# Substitutions in a nanobody against Imm1

A glutamate one place from the C-terminus stands out in this site on Imm1, an immunity protein from Bradyrhizobium. Flanked by another glutamate and the terminal isoleucine, it gives an acidic edge to a surface rich in prolines, methionines and tyrosines.

Target sequence: MRAQFFDRQDATNPLNETVVDGSPALRRIINDTRQRQPFLSELVGTNDRKLLLGLGSGDGCVQFSSTDGAPPYLMAVGTIEHEGGGTQEFLMGDTSTPMPRRYCLPMEKVAEIAVAFLETGERSSSVEWEEI

Starting nanobody: QVQLQESGGGLVQPGGSLRLSCAASGRTDNILYMSWFRQAPGKEREFVAVALVKVPMQFYADSVQGRFTVSRDDAKNTVYLQMNSLKPEDTAVYYCAIRRREDSGSTYYYWGQGTQVTVSA

Folding the sequences together gives this model.
Amino acid sequence: MRAQFFDRQDATNPLNETVVDGSPALRRIINDTRQRQPFLSELVGTNDRKLLLGLGSGDGCVQFSSTDGAPPYLMAVGTIEHEGGGTQEFLMGDTSTPMPRRYCLPMEKVAEIAVAFLETGERSSSVEWEEI
Amino acid sequence: QVQLQESGGGLVQPGGSLRLSCAASGRTDNILYMSWFRQAPGKEREFVAVALVKVPMQFYADSVQGRFTVSRDDAKNTVYLQMNSLKPEDTAVYYCAIRRREDSGSTYYYWGQGTQVTVSA
């Protein structure tokens, strides 16, 4: 399907409203943003579903939800080994979101999940999902 | 097992502001998120705003984005809704709701009684 990208940290980003219809367009956005402090973005589908994507430097994250913002909110559970708890900070607007490491993923996995969403409109079956 | 008490509703002119509060008591462990819904006369209940607890994020319905702000006071188990630039279309009963993970692992909503917000010239 064709989705739209929105930077939720920087409303002036020229990438905003970019049509994302497959892996090449998605990976271009990931690469173009790789050097930024981690931030939250959205990939808004045409099927009343969206992904919240943590992008930028470091690890990423993925949340699956409705485009109307209503519950439920499902987070992809990370496969990165962690020594314990802790968080990675992601910027959204003027606020920093401390994301538990349990929900942090390698950026390669974030890309795979987003591509699966573009193909199917659903959560990837390659990871576990948890309601938060 | 969770009791919710809303307050702060009332009558206000267009462009005005109100602040709603919702205090949770009882079993307040394992709350996933605290949210606001509203129901206008003759309409279905609709989502307004949510504050996630485990991952501290906030989300808003499109109709209130930029005008309403949801926040929490963790020490008081209280969620707030700051409503600015109010419009007649915001007139509704506003409900607080909490999604909690039960001991069984299932999740469940607890609802407040609602508080009336009326925006009229």
């Amino acid at each position: 399907m064709r989705a739209q990208f929105f930077d939720r940290q920087d409303a002036t980003n020229p990438l905003n409203e970019t049509v994302v219809d497959g892996s090449p367009a998605l990976r271009r956005i990931i690469n173009d943003t790789r050097q930024r402090q981690p931030f939250l973005s959205e990939l808004v589908g045409t099927n009343d579903r969206k992904l919240l994507l943590g992008l930028g430097s470091g690890d990423g994250c993925v949340q699956f939800s409705s485009t109307d913002g209503a519950p439920p909110y499902l987070m992809a559970v990370g496969t990165i080994e962690h020594e314990g708890g802790g968080t990675q900070e992601f910027l959204m607007g003027d606020t920093s979101t401390p994301m538990p490491r349990r929900y942090c993923l390698p950026m390669e996995k974030v890309a795979e999940i987003a591509v699966a969403f573009l193909e199917t409109g659903e959560r990837s079956s390659s990871v576990e999902w948890e309601e938060i | 097992q969770v009791q919710l008490q809303e307050s702060g509703g009332g009558l206000v002119q267009p462009g005005g502001s109100l602040r709603l509060s919702c205090a949770a008591s009882g079993r307040t462990d394992n709350i996933l998120y605290m949210s606001w819904f509203r129901q206008a006369p003759g309409k279905e209940r609709e989502f307004v705003a949510v504050a996630l607890v485990k991952v501290p994020m906030q989300f808003y319905a499109d109709s209130v984005q930029g005008r309403f702000t949801v926040s929490r006071d963790d020490a008081k188990n209280t969620v707030y809704l700051q409503m600015n630039s109010l419009k007649p279309e915001d007139t509704a009963v506003y409900y607080c709701a909490i999604r909690r993970r039960e001991d069984s692992g299932s999740t469940y909503y607890y609802w407040g009684q609602g508080t009336q917000v009326t925006v009229s010239a």

All structures and binding effects here are inferred by computation, not observed. Each chain is numbered sequentially, without an antibody numbering scheme.

Initially, the binder's CDR1 and CDR3 meet the target's C-terminal end, CDR2 covers target Tyr73 and the Thr97–Pro100 stretch, and framework Phe47 rests on the target's Gly69–Pro71 loop.

## 1. Position 55

Isoleucine in place of Val55, in CDR2, is predicted to strengthen binding over the starting design. It keeps valine's contacts with target Met99, Pro100, Tyr103 and Ile132 and also reaches Met75, so the extra carbon probably fills this hydrophobic patch better. This candidate becomes the current lead.

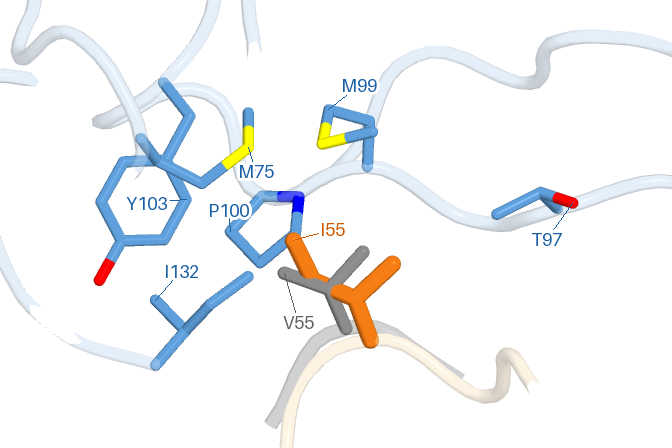
Isoleucine (orange) in place of Val55 (gray), with target residues in blue, including Met75, Met99 and Tyr103. These views use one predicted model apiece and draw its polar contacts as dashes; only those that persist from model to model count as bonds in the text.

## 2. Position 52

With phenylalanine in place of the binder's Leu52, in CDR2, the modelled interaction gets weaker. Either side chain lies against target Tyr73 and Ile132. Binder Phe59 gains packing and Phe37 replaces Phe47 against target Pro71, but these shifts do not clearly explain the loss.

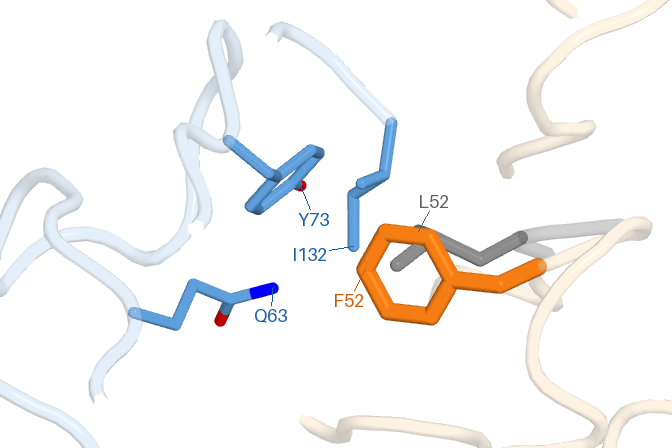
Phenylalanine in place of Leu52, with target Gln63, Tyr73 and Ile132.

## 3. Position 56

Aspartate in place of Pro56, in CDR2, is expected to hurt. Proline rests against target Pro98, whereas aspartate only grazes Thr97. Losing that nonpolar contact between rings is a likely cost.

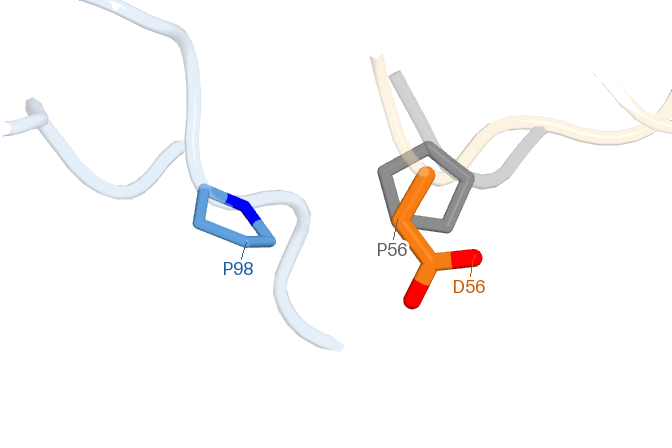
Aspartate in place of Pro56, beside target Pro98.

## 4. Position 56

Arginine in place of Pro56 also weakens the modelled interaction. It too leaves target Pro98 and merely brushes Thr97. Opposite charges both fare poorly, which points to lost packing as the cause.

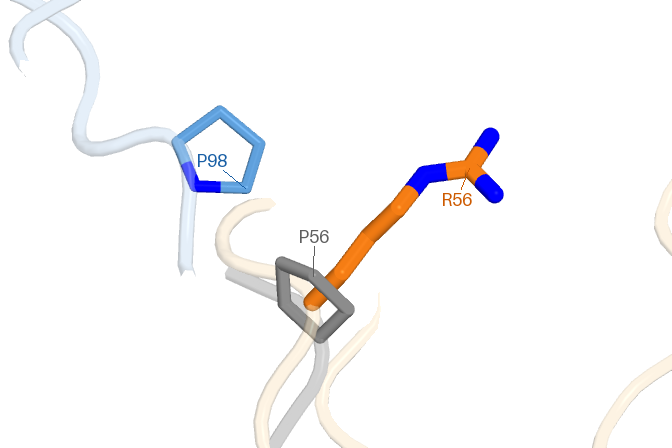
Arginine in place of Pro56, beside target Pro98.

## 5. Position 32

In CDR1, asparagine in place of Leu32 is predicted to weaken binding. Contact with target Ile132 persists, but packing against Glu131 gives way to a hydrogen bond to its backbone. Binder Thr107 also loses its hydrogen bond to that glutamate, and the new bond apparently cannot repay these losses.

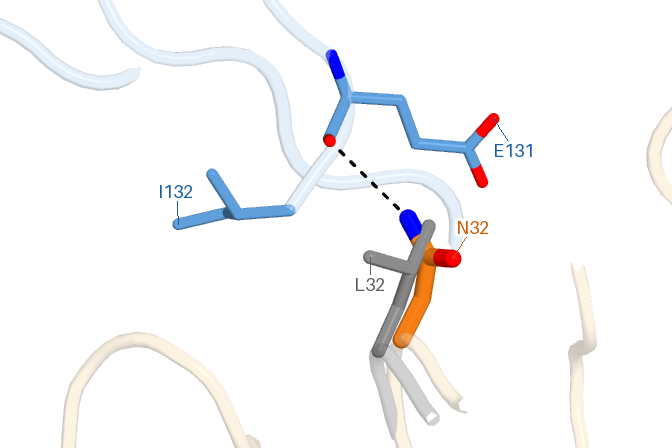
Asparagine in place of Leu32, with target Glu131 and Ile132.

## 6. Position 33

Asparagine in place of Tyr33, also in CDR1, is expected to help. Tyrosine touches target Pro71, Tyr73 and Ile132 and hydrogen-bonds to Glu131. Asparagine instead bonds to the backbone of Ile132, while binder Thr107 gains packing against target Glu131. The smaller residue may let the target's tail settle better. The substitution joins Ile55 in the current lead.

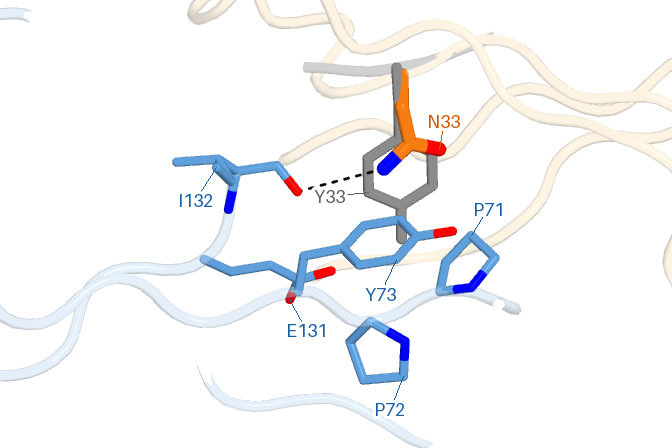
Asparagine in place of Tyr33, with target Pro71, Tyr73, Glu131 and Ile132.

## 7. Position 52

Phenylalanine in place of the binder's Leu52, now alongside Asn33, is again predicted to weaken binding. The ring keeps leucine's partners, target Tyr73 and Ile132, and binder Phe37 gains contact with target Pro71. The contacts leave the penalty unexplained.

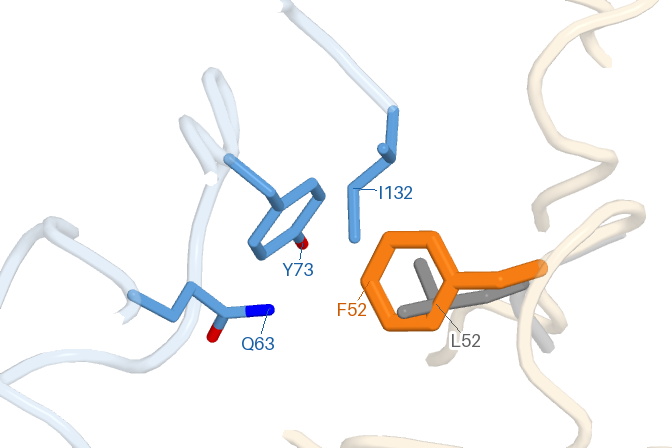
Phenylalanine in place of Leu52, near target Gln63, Tyr73 and Ile132.

## 8. Positions 52, 107 and 109

This candidate combines phenylalanine in place of Leu52 with two CDR3 substitutions, serine in place of Thr107 and threonine in place of Tyr109. The modelled interaction gets stronger, and all three enter the current lead.

Phe52 keeps leucine's partners, and Ser107 retains the hydrogen bond to target Glu131 without threonine's packing. Thr109 largely withdraws from target Pro71, which binder Arg99 now contacts, while binder Phe47 and Arg101 lose contacts. Since phenylalanine alone is unfavorable, the gain seems to need at least one CDR3 change, though neither is tested separately.

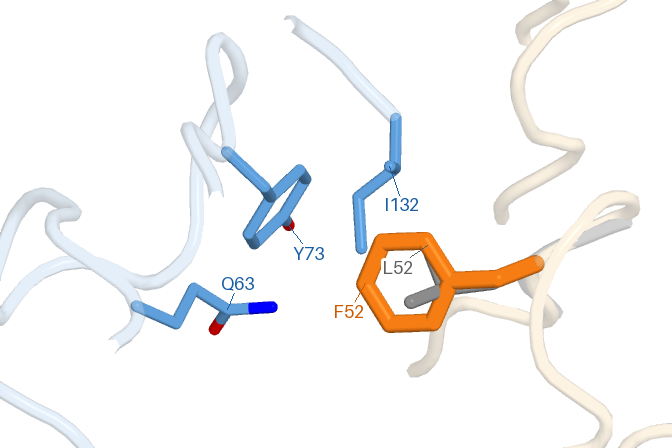
Phenylalanine in place of Leu52, shown with target Gln63, Tyr73 and Ile132.

## 9. Position 56

Asparagine in place of Pro56 leaves predicted binding about the same. Unlike aspartate and arginine, it stays against target Pro98, suggesting that this contact matters more than the proline ring itself. The current lead keeps proline.

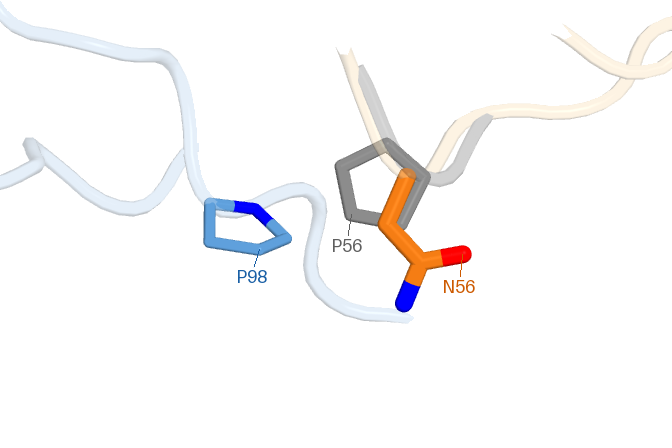
Asparagine in place of Pro56, beside target Pro98.

## 10. Position 33

Aspartate in place of Asn33 is expected to hurt greatly. The complex cannot be modelled reliably, so its contacts are unknown. Aspartate lacks the amide that can donate a hydrogen bond to the backbone of target Ile132, and the acidic tail may repel its charge.

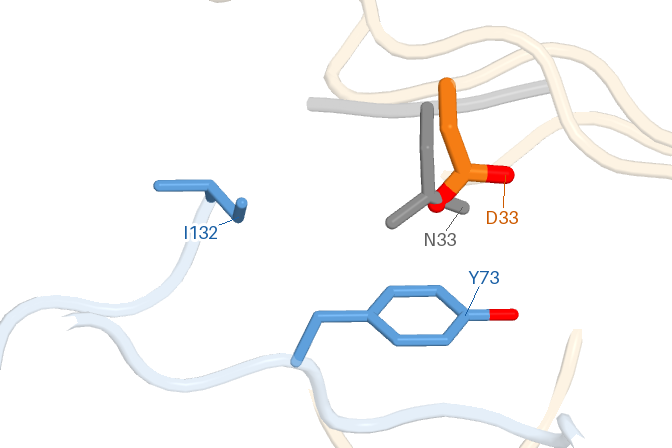
Aspartate in place of Asn33, with target Tyr73 and Ile132.

## 11. Positions 59, 107 and 109

With tyrosine in place of Phe59, tryptophan in place of Ser107 and isoleucine in place of Thr109, the modelled interaction gets much weaker. In CDR2, Tyr59 gains a hydrogen bond to target Gln63 but loses target Leu52 and Met92. Trp107 still bonds to target Glu131 and adds packing, while Ile109 finds no lasting partner. Lost hydrophobic contact or added CDR3 bulk could be responsible, but the effects cannot be separated.

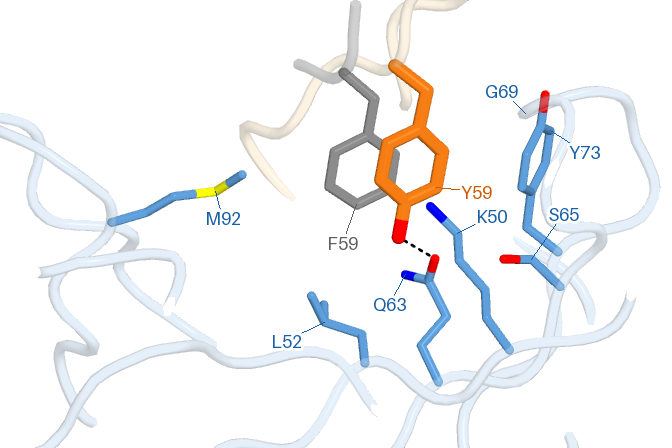
Tyrosine in place of Phe59, with target Leu52, Gln63, Tyr73 and Met92.

## 12. Position 107

Tyrosine in place of Ser107 is predicted to weaken binding. It leans on target Glu131 without serine's hydrogen bond, and binder Arg99 loses contact with target Pro71. The short side chain probably positions its hydroxyl better for the carboxylate.

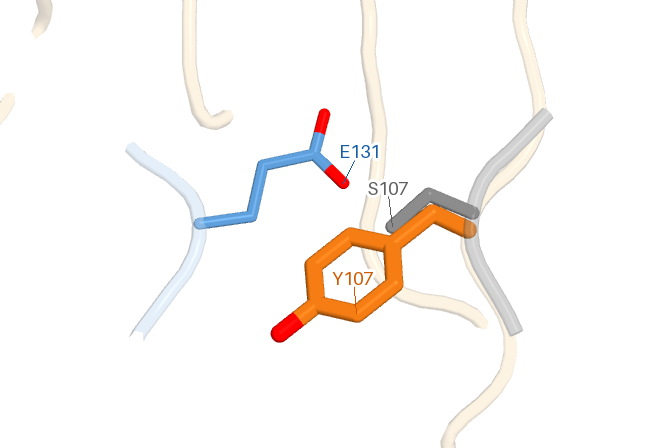
Tyrosine in place of Ser107, beside target Glu131.

## 13. Position 99

Lysine in place of Arg99, in CDR3, makes the modelled interaction far weaker. The salt bridge to target Glu131 survives, but packing against it and Pro71 disappears. Despite new framework contacts, binder Lys54 loses its salt bridge to target Glu130, and binder Met57 and Phe59 lose packing. Charge alone seems insufficient, and arginine's flat guanidinium group may help seat the interface.

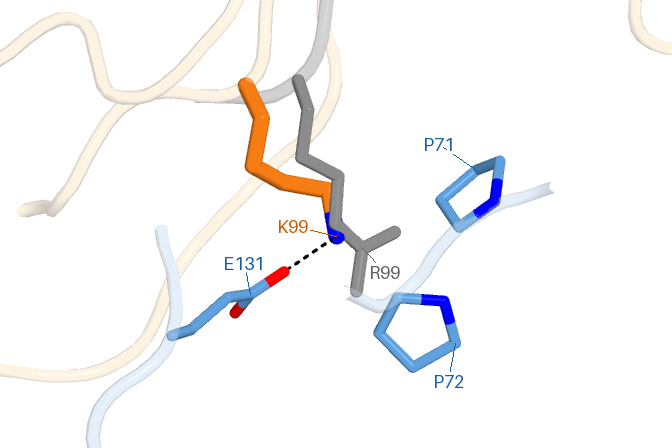
Lysine in place of Arg99, with target Pro71, Pro72 and Glu131.

## 14. Position 52

With isoleucine in place of Phe52, predicted binding is essentially unchanged. Both contact target Tyr73 and Ile132, and gains and losses elsewhere may cancel. An aromatic ring appears unnecessary here, though the current lead retains it.

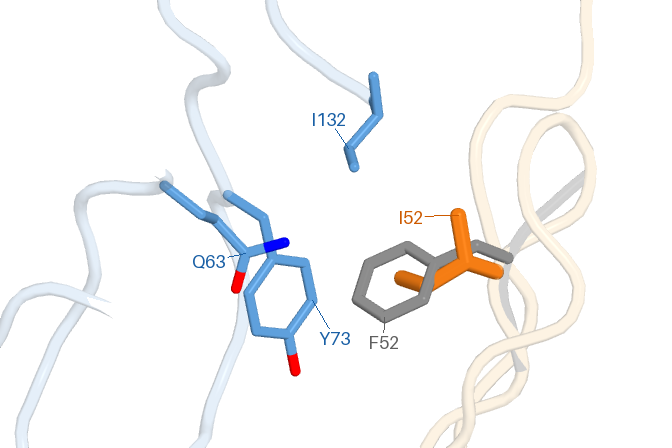
Isoleucine in place of Phe52, with target Gln63, Tyr73 and Ile132.

## 15. Positions 54, 55 and 99

Leucine in place of Lys54, phenylalanine in place of Ile55 and serine in place of Arg99 are together expected to hurt severely. Leu54 touches target Ile132, Phe55 trades target Met75 for Thr97, and Ser99 scarcely reaches target Pro71. The salt bridges to target Glu130 and Glu131 vanish, a plausible cause, although no substitution is isolated.

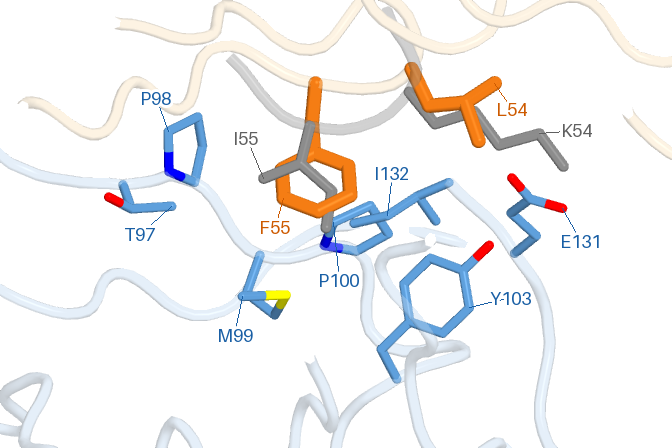
Leucine in place of Lys54 and phenylalanine in place of Ile55, with target Thr97, Met99, Tyr103 and Ile132.

## 16. Position 99

Methionine in place of Arg99 is predicted to weaken binding sharply. It preserves packing against target Pro71 and Glu131 but cannot form the salt bridge. Taken with the lysine result, this suggests that the position needs charge and packing together.

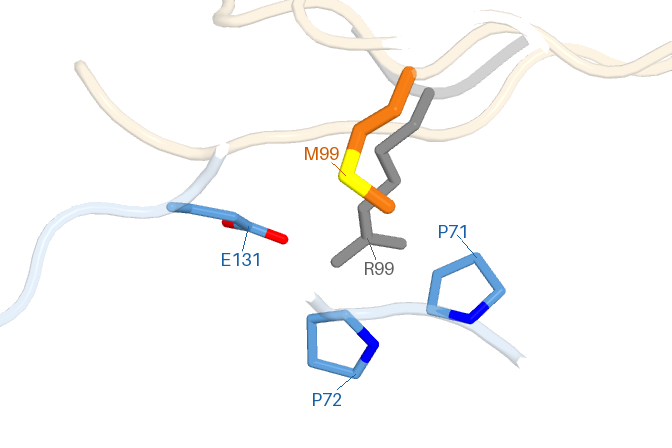
Methionine in place of Arg99, with target Pro71, Pro72 and Glu131.

## 17. Positions 32, 56 and 99

With aspartate in place of Leu32, valine in place of Pro56 and lysine in place of Arg99, the modelled interaction gets much weaker. Asp32 loses contact with target Glu131, perhaps through repulsion, while Val56 stays against target Pro98. Lys99 again forms the salt bridge without the packing. Lysine alone carries a large penalty, so the others' contributions are unclear.

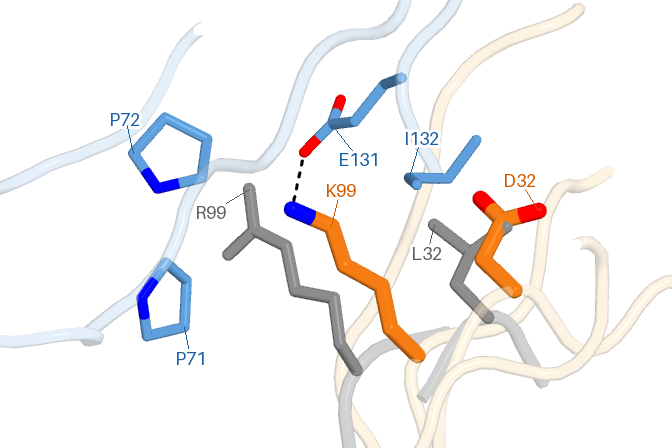
Lysine in place of Arg99 and aspartate in place of Leu32, with target Pro71, Glu131 and Ile132.

## The final design and what the predictions favor

Candidate 8 is the best overall, with far stronger predicted binding than the start. It carries Asn33, Phe52, Ile55, Ser107 and Thr109.

Final sequence: QVQLQESGGGLVQPGGSLRLSCAASGRTDNILNMSWFRQAPGKEREFVAVAFVKIPMQFYADSVQGRFTVSRDDAKNTVYLQMNSLKPEDTAVYYCAIRRREDSGSSYTYWGQGTQVTVSA

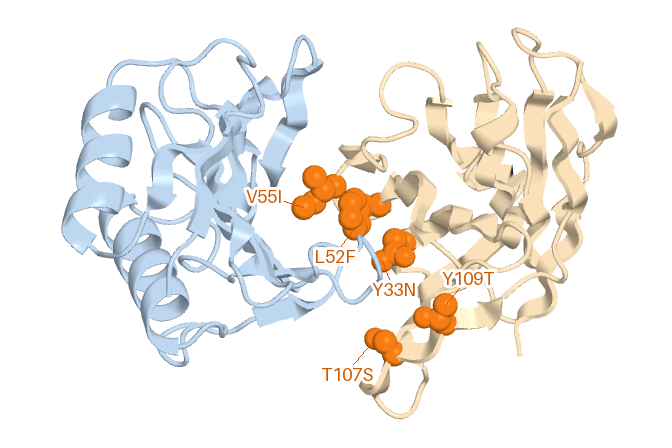
The final complex, with the target pale blue, the binder pale orange and side chains that differ from the start as orange spheres.

Around target Glu131 and Ile132, the predictions favor a binder with arginine at 99 for both salt bridge and packing, a neutral amide at 33, leucine at 32 and a small hydrogen-bonding residue at 107. Binder Lys54 pairs with target Glu130, though its contribution is not isolated.

Across the nonpolar surface, they favor isoleucine at binder position 55 and a residue at 56 that stays against target Pro98. Binder Phe59 supplies further packing, and position 52 accepts phenylalanine or isoleucine once Ser107 and Thr109 are present.

The predictions argue against replacing Arg99, even with lysine, and against aspartate at 33, charged residues at 56 and bulky aromatics at 107.